Student: How does a binder grip a mostly helical surface where small hydrophobic side chains sit among glutamates and glutamines? It has to cover the greasy parts without stranding polar groups away from water.

Tutor: That is the problem posed by this winged helix-turn-helix domain-containing protein from Nocardioides. None of these binders has been made or tested, so every structure and binding effect here is a prediction.

Student: The target sequence is: MPRIARPDLPDVVEQAVEVFGARVRVALLRALNEHGPCTKAELHRLLGGSEANLHTHLMALEQAGVVRADPPRSDESGPVIRRYTVEHGQVEVLLEALGQAVRAPR

The starting nanobody is: QVQLQESGGGLVQAGGSLRLSCVASGRTVNNNFDVWFRQAPGKERKFVAAIFKDYTIYAESVKGRFTISRDNAKNTVHLQMNSLKPEDTAVYYCHSYDPARRAAYWGKGTQVTVSS

Predicted starting complex, target first:
């Protein structure tokens, strides 16, 4: 529970902090940029740690739109092996939002 | 399915203006991150401007010259480009990210050519 007043940041800036403020999430993005499309098992082999923890971080990155699962999540049933890729467009949006928030006002 | 279509590109002399539009069809939520990117020949696609609700973001190279806006009634995002320079020559792409659906969409692009 934070002990300071919560500033009224734009939602895009809060999302950027959520993505880039976690070492594992940055490491996942770096691994995907370096190795291209990866399965969760391949990312786990590259980064270590628990698969449950990795899954949690991947879902958060997907929620923020900075990674995409292929095949996409849908109402399809059954076990599916997914490969994850970086959504460079959304990464750029969050980086720009964070940068401008840190340097404001001009 | 959401489809994005850019328009308004063309050939213009340096110092001139163009207004780009990006029309979304199939869109059901107004809380998307709407973004313009551009790609010059042989270069990576680069961020230009973004709008999310009332928050706008501009690349430093276009700040003060370009203005992004959104018309929610028409599901359209605009990029007003003033004081155009030859360095602005690129294919301009609109991009929309829908956080509710966890889906990103790209338009096909519109060519902007600024002659000296």
């Amino acid at each position: 529970m934070p002990r300071i007043a919560r500033p009224d940041l734009p939602d895009v800036v809060e999302q950027a902090v959520e993505v880039f403020g976690a070492r594992v999430r940055v490491a996942l993005l770096r691994a995907l940029n370096e190795h291209g499309p990866c399965t969760k098992a391949e990312l786990h082999r590259l980064l270590g740690g628990s698969e449950a923890n990795l899954h949690t971080h991947l879902m958060a990155l997907e929620q923020a739109g900075v990674v995409r699962a292929d095949p996409p999540r849908s109402d399809e049933s059954g076990p599916v092996i997914r490969r994850y890729t970086v959504e460079h467009g959304q990464v750029e949006v969050l980086l720009e939002a964070l940068g401008q928030a840190v340097r404001a006002p001009r | 399915q959401v489809q994005l279509q850019e328009s308004g590109g063309g050939l213009v002399q340096a110092g001139g203006s163009l207004r780009l539009s990006c029309v979304a069809s199939g869109r059901t939520v107004n809380n998307n991150f709407d973004v313009w990117f551009r790609q010059a020949p042989g270069k990576e696609r680069k961020f230009v401007a973004a709008i999310f609700k009332d928050y706008t973001i501009y690349a430093e190279s276009v700040k003060g010259r370009f203005t992004i806006s959104r018309d929610n009634a028409k599901n359209t995002v605009h990029l007003q480009m003033n004081s155009l320079k030859p360095e602005d020559t690129a294919v301009y792409y609109c991009h929309s990210y829908d956080p509710a659906r966890r889906a990103a969409y790209w338009g096909k692009g519109t060519q902007v050519t600024v002659s000296s």

Numbering runs sequentially along each chain, with no antibody scheme. Each round mutates the running best, initially this nanobody. If I introduce Y55L in CDR2, does predicted binding go down?

Tutor: Yes, it drops. Y55 rests against the target's P10, V12 and V13, whereas the leucine variant has no reliable modelled pose. A broad ring may cover that hydrophobic patch better than a smaller, branched side chain. Tyrosine stays.

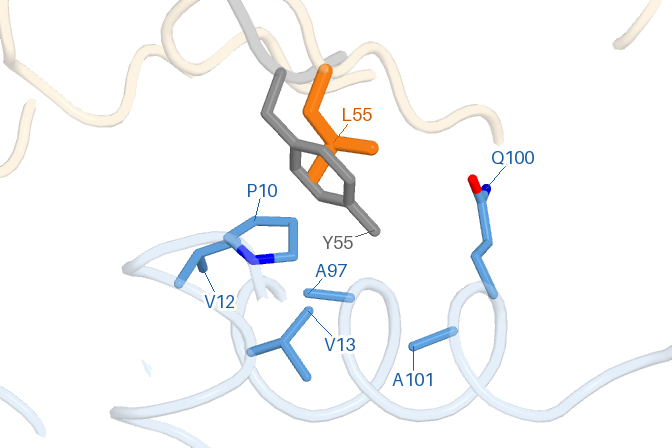
Y55L near target P10, V12 and V13, with the old side chain gray, the new one orange and target residues blue, as in all close-ups. Only one of the repeated predictions is pictured each time, with dashes for its possible hydrogen bonds; only those that persist from model to model count as bonds in the text.

Student: Claim: the I57L variant, also in CDR2, and the running best are predicted to bind about equally. True or false?

Tutor: False; the variant is predicted to bind better and becomes the running best. Both isomers lie against the target's helical E96, A97 and Q100. Binder F47 gains target V93, while binder F52 and K53 let go of target D11, sacrificing a salt bridge. Leucine branches farther from the backbone, which may fit this helix better.

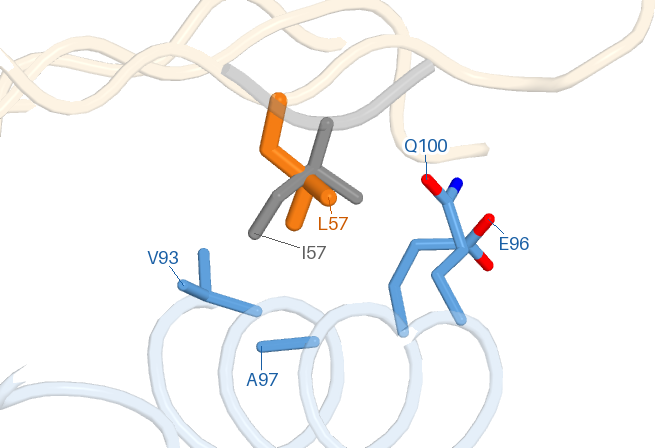
I57L beside target V93, E96, A97 and Q100.

Student: How does V35Y, in CDR1, look for binding?

Tutor: Very poor; predicted binding deteriorates sharply. V35 sits against the target's V93, and with tyrosine no dependable pose emerges. The ring probably needs more room than there is, so valine remains.

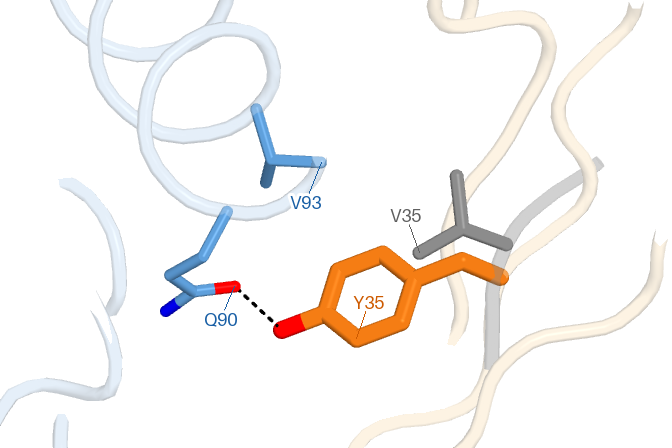
V35Y with target Q90 and V93.

Student: If I introduce F33Y, also in CDR1, does binding go down?

Tutor: No, it is predicted to go up, and we carry it forward. F33 touches the target's V12; tyrosine keeps that and adds target Q90 and V93, though binder F47 loses V93. A ring with a polar tip plausibly suits this border between valines and a glutamine.

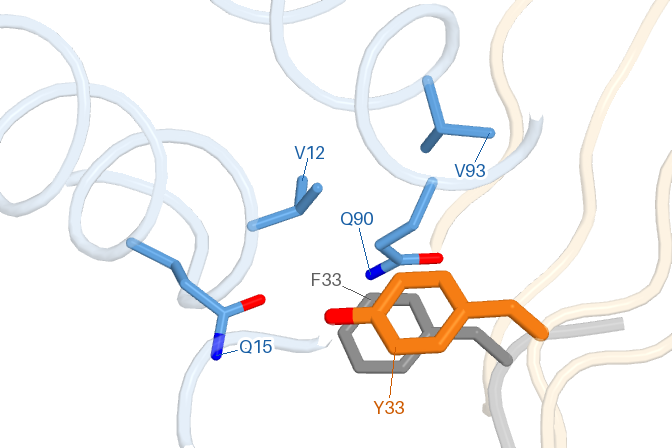
F33Y among target V12, Q15, Q90 and V93.

Student: Claim: the CDR3 variant Y97H and the running best have about equal predicted binding. True or false?

Tutor: False; the variant is expected to bind worse, so Y97 stays. Tyrosine spans the target's G65 and Q90, but histidine reaches only G65. Binder Y33 also loses target V12, and binder H95 loses target G89, despite gains by the binder's F47 and F52. Losing Q90 may be part of the cost.

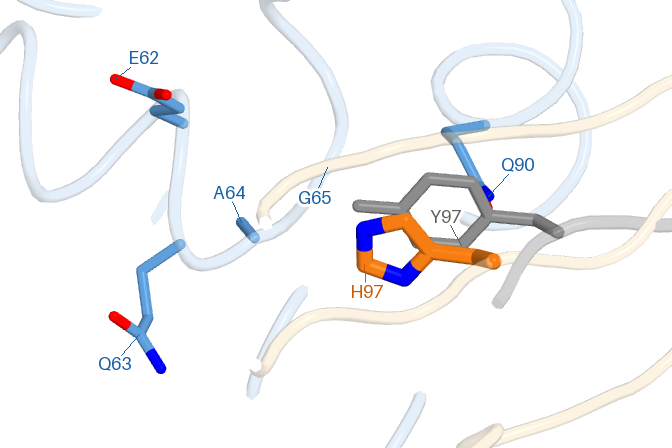
Y97H near target G65 and Q90.

Student: How does H95Y, in CDR3, look for binding?

Tutor: Unremarkable, with predicted binding essentially unchanged. Both rings lie on the target's G89, and tyrosine adds hydrogen bonds to target E87 and the Q90 backbone. Those bonds may merely replace ones made with water. We keep histidine.

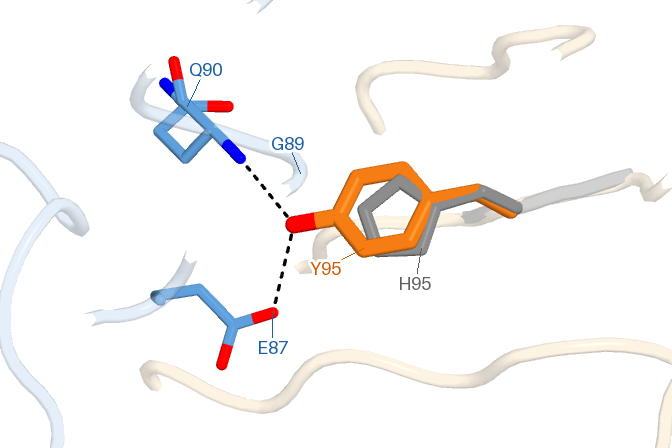
H95Y with target E87, G89 and Q90.

Student: If I introduce Y97N, does predicted binding go down?

Tutor: No, it holds steady. Asparagine replaces the ring's packing across target G65 and Q90 with hydrogen bonds to the G65 backbone and to Q90, which it also leans against. The binder's F47 and A50 pick up target V93, and its P99 meets target A64. Engaging both G65 and Q90 may matter more than having a ring. Without a gain, tyrosine remains.

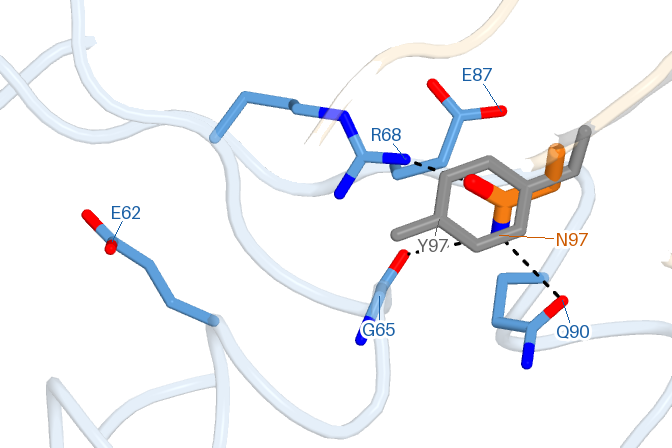
Y97N near target G65, E87 and Q90.

Student: Claim: the L57P variant and the running best bind about equally. True or false?

Tutor: False; the variant is predicted to bind far worse. Leucine covers the target's E96, A97 and Q100, while proline yields no trustworthy pose. Proline has little reach, lacks a backbone NH and may distort CDR2. Leucine stays.

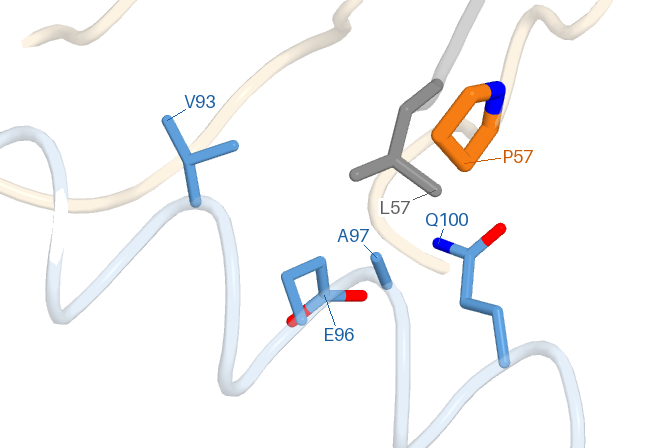
L57P beside target E96, A97 and Q100.

Student: How does T56L, in CDR2, look for binding?

Tutor: Promising: predicted binding improves, making this the running best. Neither threonine nor leucine touches the target consistently. Elsewhere, binder F47 regains target V93 and binder Y33 loses target V12. The contacts don't explain the gain, though an indirect effect on the loop is possible.

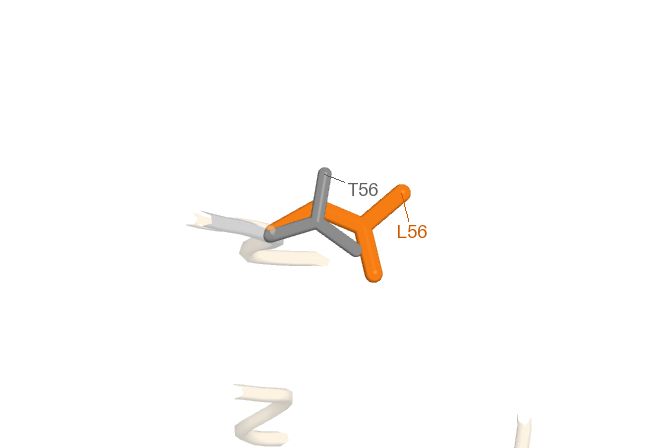
T56L, with no target residue close enough to be drawn.

Student: If I introduce Y55H, does binding go down?

Tutor: Yes, the prediction is that it drops. Y55 now covers the target's P10 and V12, and histidine keeps only P10. The hydrogen bond from binder K63 to target Q100 also disappears. Together with Y55L, this suggests that the patch favors a large aromatic face. We keep tyrosine.

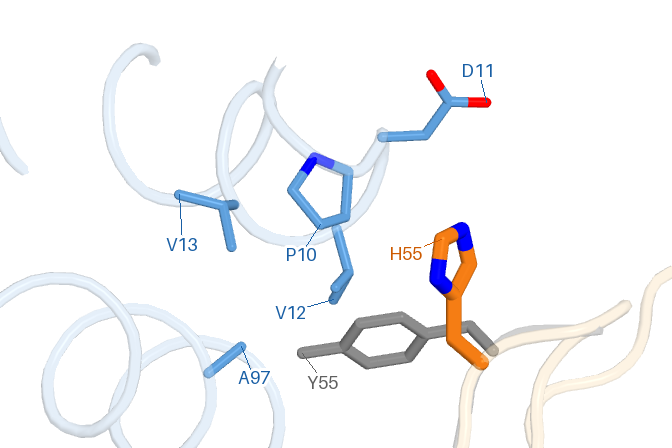
Y55H near target P10, V12 and V13.

Student: Claim: the CDR2 variant A59S and the running best are expected to bind about equally. True or false?

Tutor: True, about equally in the predictions. Alanine and serine both just graze the target's E96 and Q100, so the hydroxyl seems to find little to do. Binder Y33 recovers target V12 without evident benefit, and alanine stays.

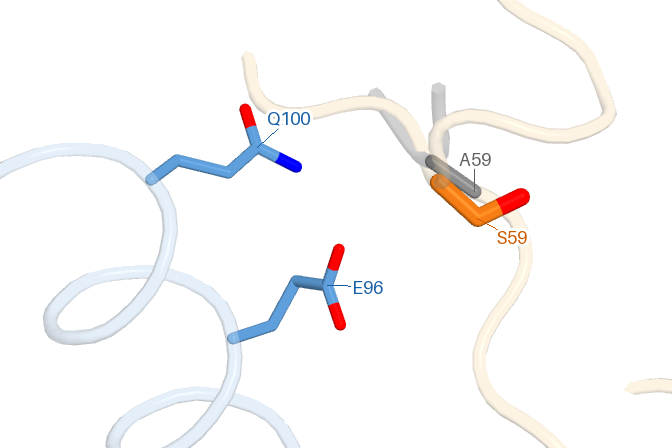
A59S with target E96 and Q100.

Student: How does Y58E, in CDR2, look for binding?

Tutor: Unremarkable; computed binding is about the same. Binder residue 58 hydrogen bonds to target Q100 through its backbone, which glutamate can do just as tyrosine does. That probably explains why so different a side chain is tolerated. Binder Y33 again touches target V12. Y58 remains.

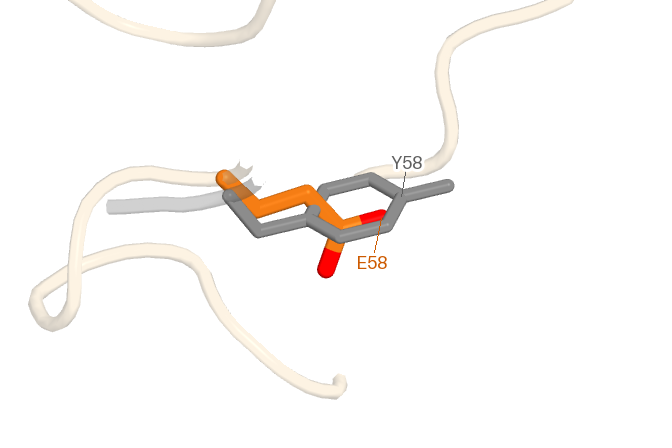
Y58E, with no target residue near enough to appear.

Student: If I introduce V35F, does predicted binding go down?

Tutor: Yes, it drops steeply. Valine's snug contact with target V93 gives way to a complex that cannot be modelled with confidence. Phenylalanine fares like tyrosine despite lacking the hydroxyl, which points to bulk as the trouble. V35 stays.

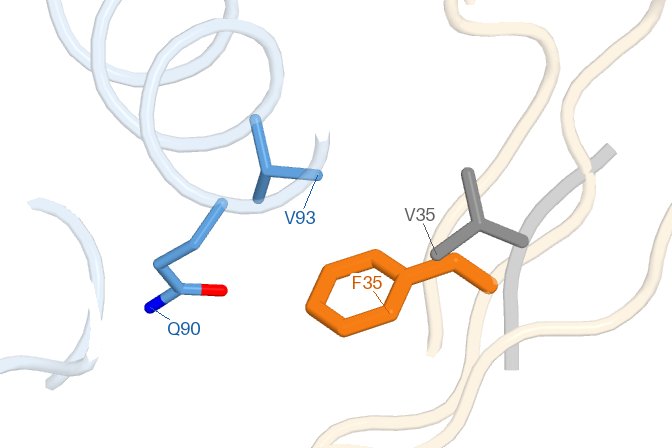
V35F with target Q90 and V93.

Student: Claim: the A59L variant and the running best bind about equally. True or false?

Tutor: True, they are predicted to bind about equally. Even leucine only skims the target's E96 and Q100, and binder Y33 regains target V12 as it does with serine. This position appears too peripheral for added hydrophobic surface to help, so we retain alanine.

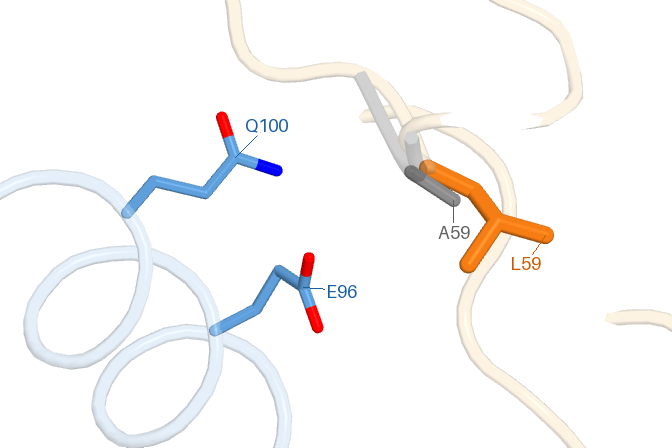
A59L with target E96 and Q100.

Student: How does F52Y, in CDR2, look for binding?

Tutor: Neutral, with predicted binding much as before. F52 has no lasting target contact in the running best. Tyrosine reaches the target's V12, as does binder Y33 in this variant, but extra contact there apparently adds little. F52 stays.

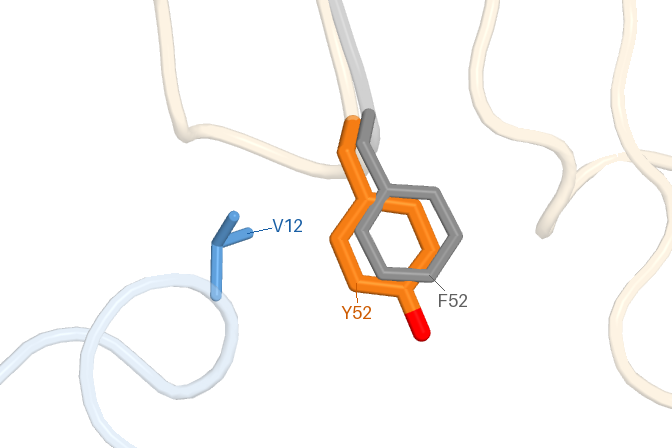
F52Y beside target V12.

Student: If I introduce L57F, does binding go down?

Tutor: Yes, predicted binding drops a long way. Phenylalanine keeps target A97 and Q100 but trades E96 for V12. Binder Y55 loses target V12, and binder K63 loses its bond to target Q100. The binder's Y33 and F52 gain V12, and its K53 pairs with target D11, without rescuing the design. The ring seems to crowd Y55 and shift the fit, so leucine remains.

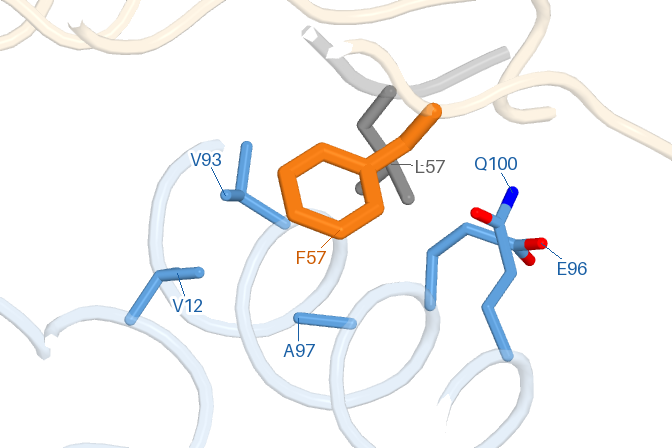
L57F among target V12, E96, A97 and Q100.

Student: Claim: the L57V variant and the running best have about equal predicted binding. True or false?

Tutor: False; the variant is expected to bind worse, and L57 stays. Valine still touches target E96, A97 and Q100, but binder K63 loses its hydrogen bond to Q100. The binder's Y33, K53 and Y55 gain target V12, D11 and V13, respectively, to no avail. Valine, like isoleucine, branches next to the backbone, so leucine's shape may be what counts.

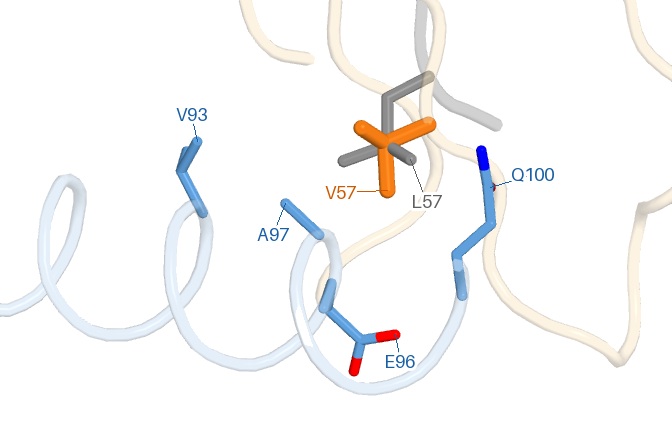
L57V beside target E96, A97 and Q100.

Student: How does Y97T look for binding?

Tutor: Poor; predicted binding deteriorates. Threonine touches and hydrogen bonds to target Q90 but gives up tyrosine's contact with G65. Binder Y33 shifts from target V93 to V12, binder F52 also meets V12, and the salt bridge from binder K53 to target D11 returns. Threonine and histidine each miss one side of the G65 and Q90 pair, which may be why both trail tyrosine and asparagine. We keep Y97.

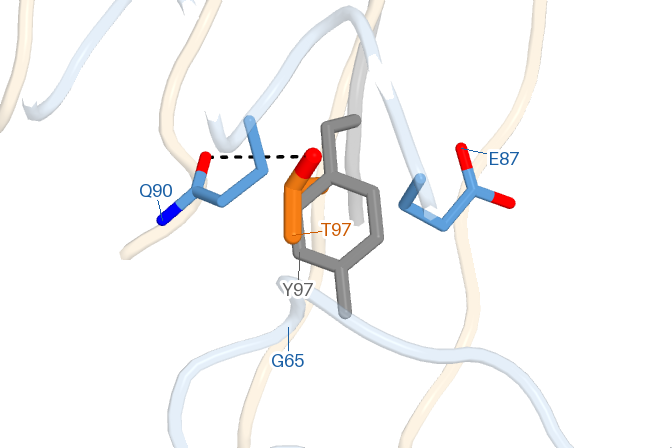
Y97T near target G65, E87 and Q90.

Student: If I introduce T28S, in CDR1, does binding go down?

Tutor: No, it holds steady in the predictions. Neither residue makes sustained contact with the target, so removing a methyl group probably goes unnoticed. Threonine stays.

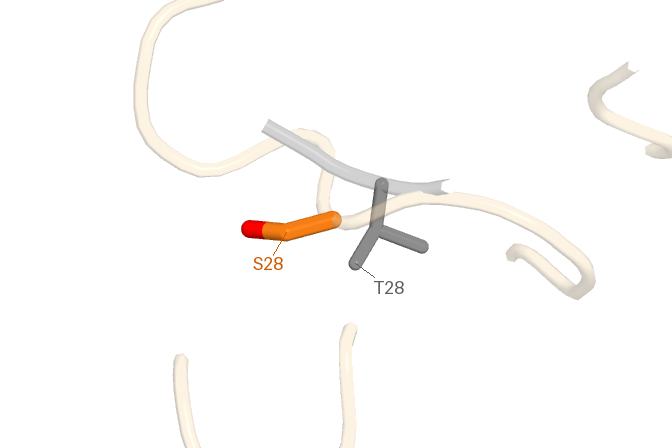
T28S, with no target residue close enough to show.

Student: Which design comes out best overall?

Tutor: The one carrying F33Y, T56L and I57L. It has a confidently modelled interface and is predicted to bind far better than the starting nanobody.

Its sequence is: QVQLQESGGGLVQAGGSLRLSCVASGRTVNNNYDVWFRQAPGKERKFVAAIFKDYLLYAESVKGRFTISRDNAKNTVHLQMNSLKPEDTAVYYCHSYDPARRAAYWGKGTQVTVSS

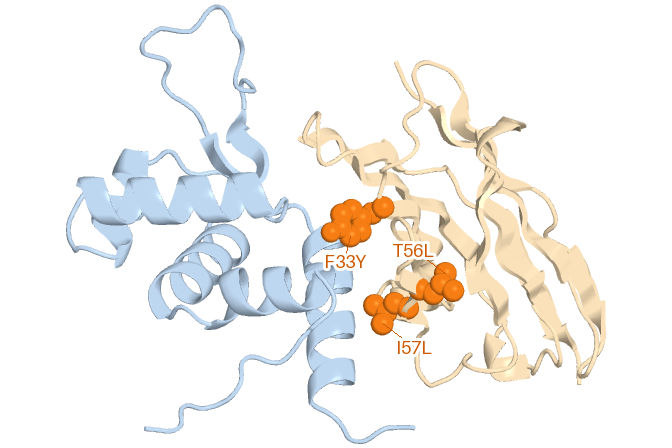
The whole final complex, with the target pale blue, the binder pale orange and side chains that differ from the start as orange spheres.

Student: So what does this target want from a binder?

Tutor: The predictions favor well-fitted packing along the target's helical stretch from G89 to Q100. On the binder, that means tyrosine at 33 against target Q90 and V93, a small valine at 35 against V93, and leucine at 57 across E96, A97 and Q100. Binder Y55 supplies a broad ring for target P10 and V12. Binder position 97 does best when it engages both target G65 and Q90, as tyrosine or asparagine can. Leucine at 56 is favored without direct contact.

Around these, the binder's F37, H95 and W106 cover target G89, its F47 lies on V93 and E96, its K63 and the backbone of 58 bond to Q100, and its R102 pairs with E62. The side chains at F37, F47, K63, R102 and W106 are never varied, so their best chemistry is unknown.

The predictions argue against aromatic rings at binder positions 35 and 57, proline or valine at 57, leucine or histidine at 55, and histidine or threonine at 97. The mutations tried at 28, 52, 58, 59 and 95 make little difference, and an added hydrogen bond or salt bridge is no guarantee of better predicted binding.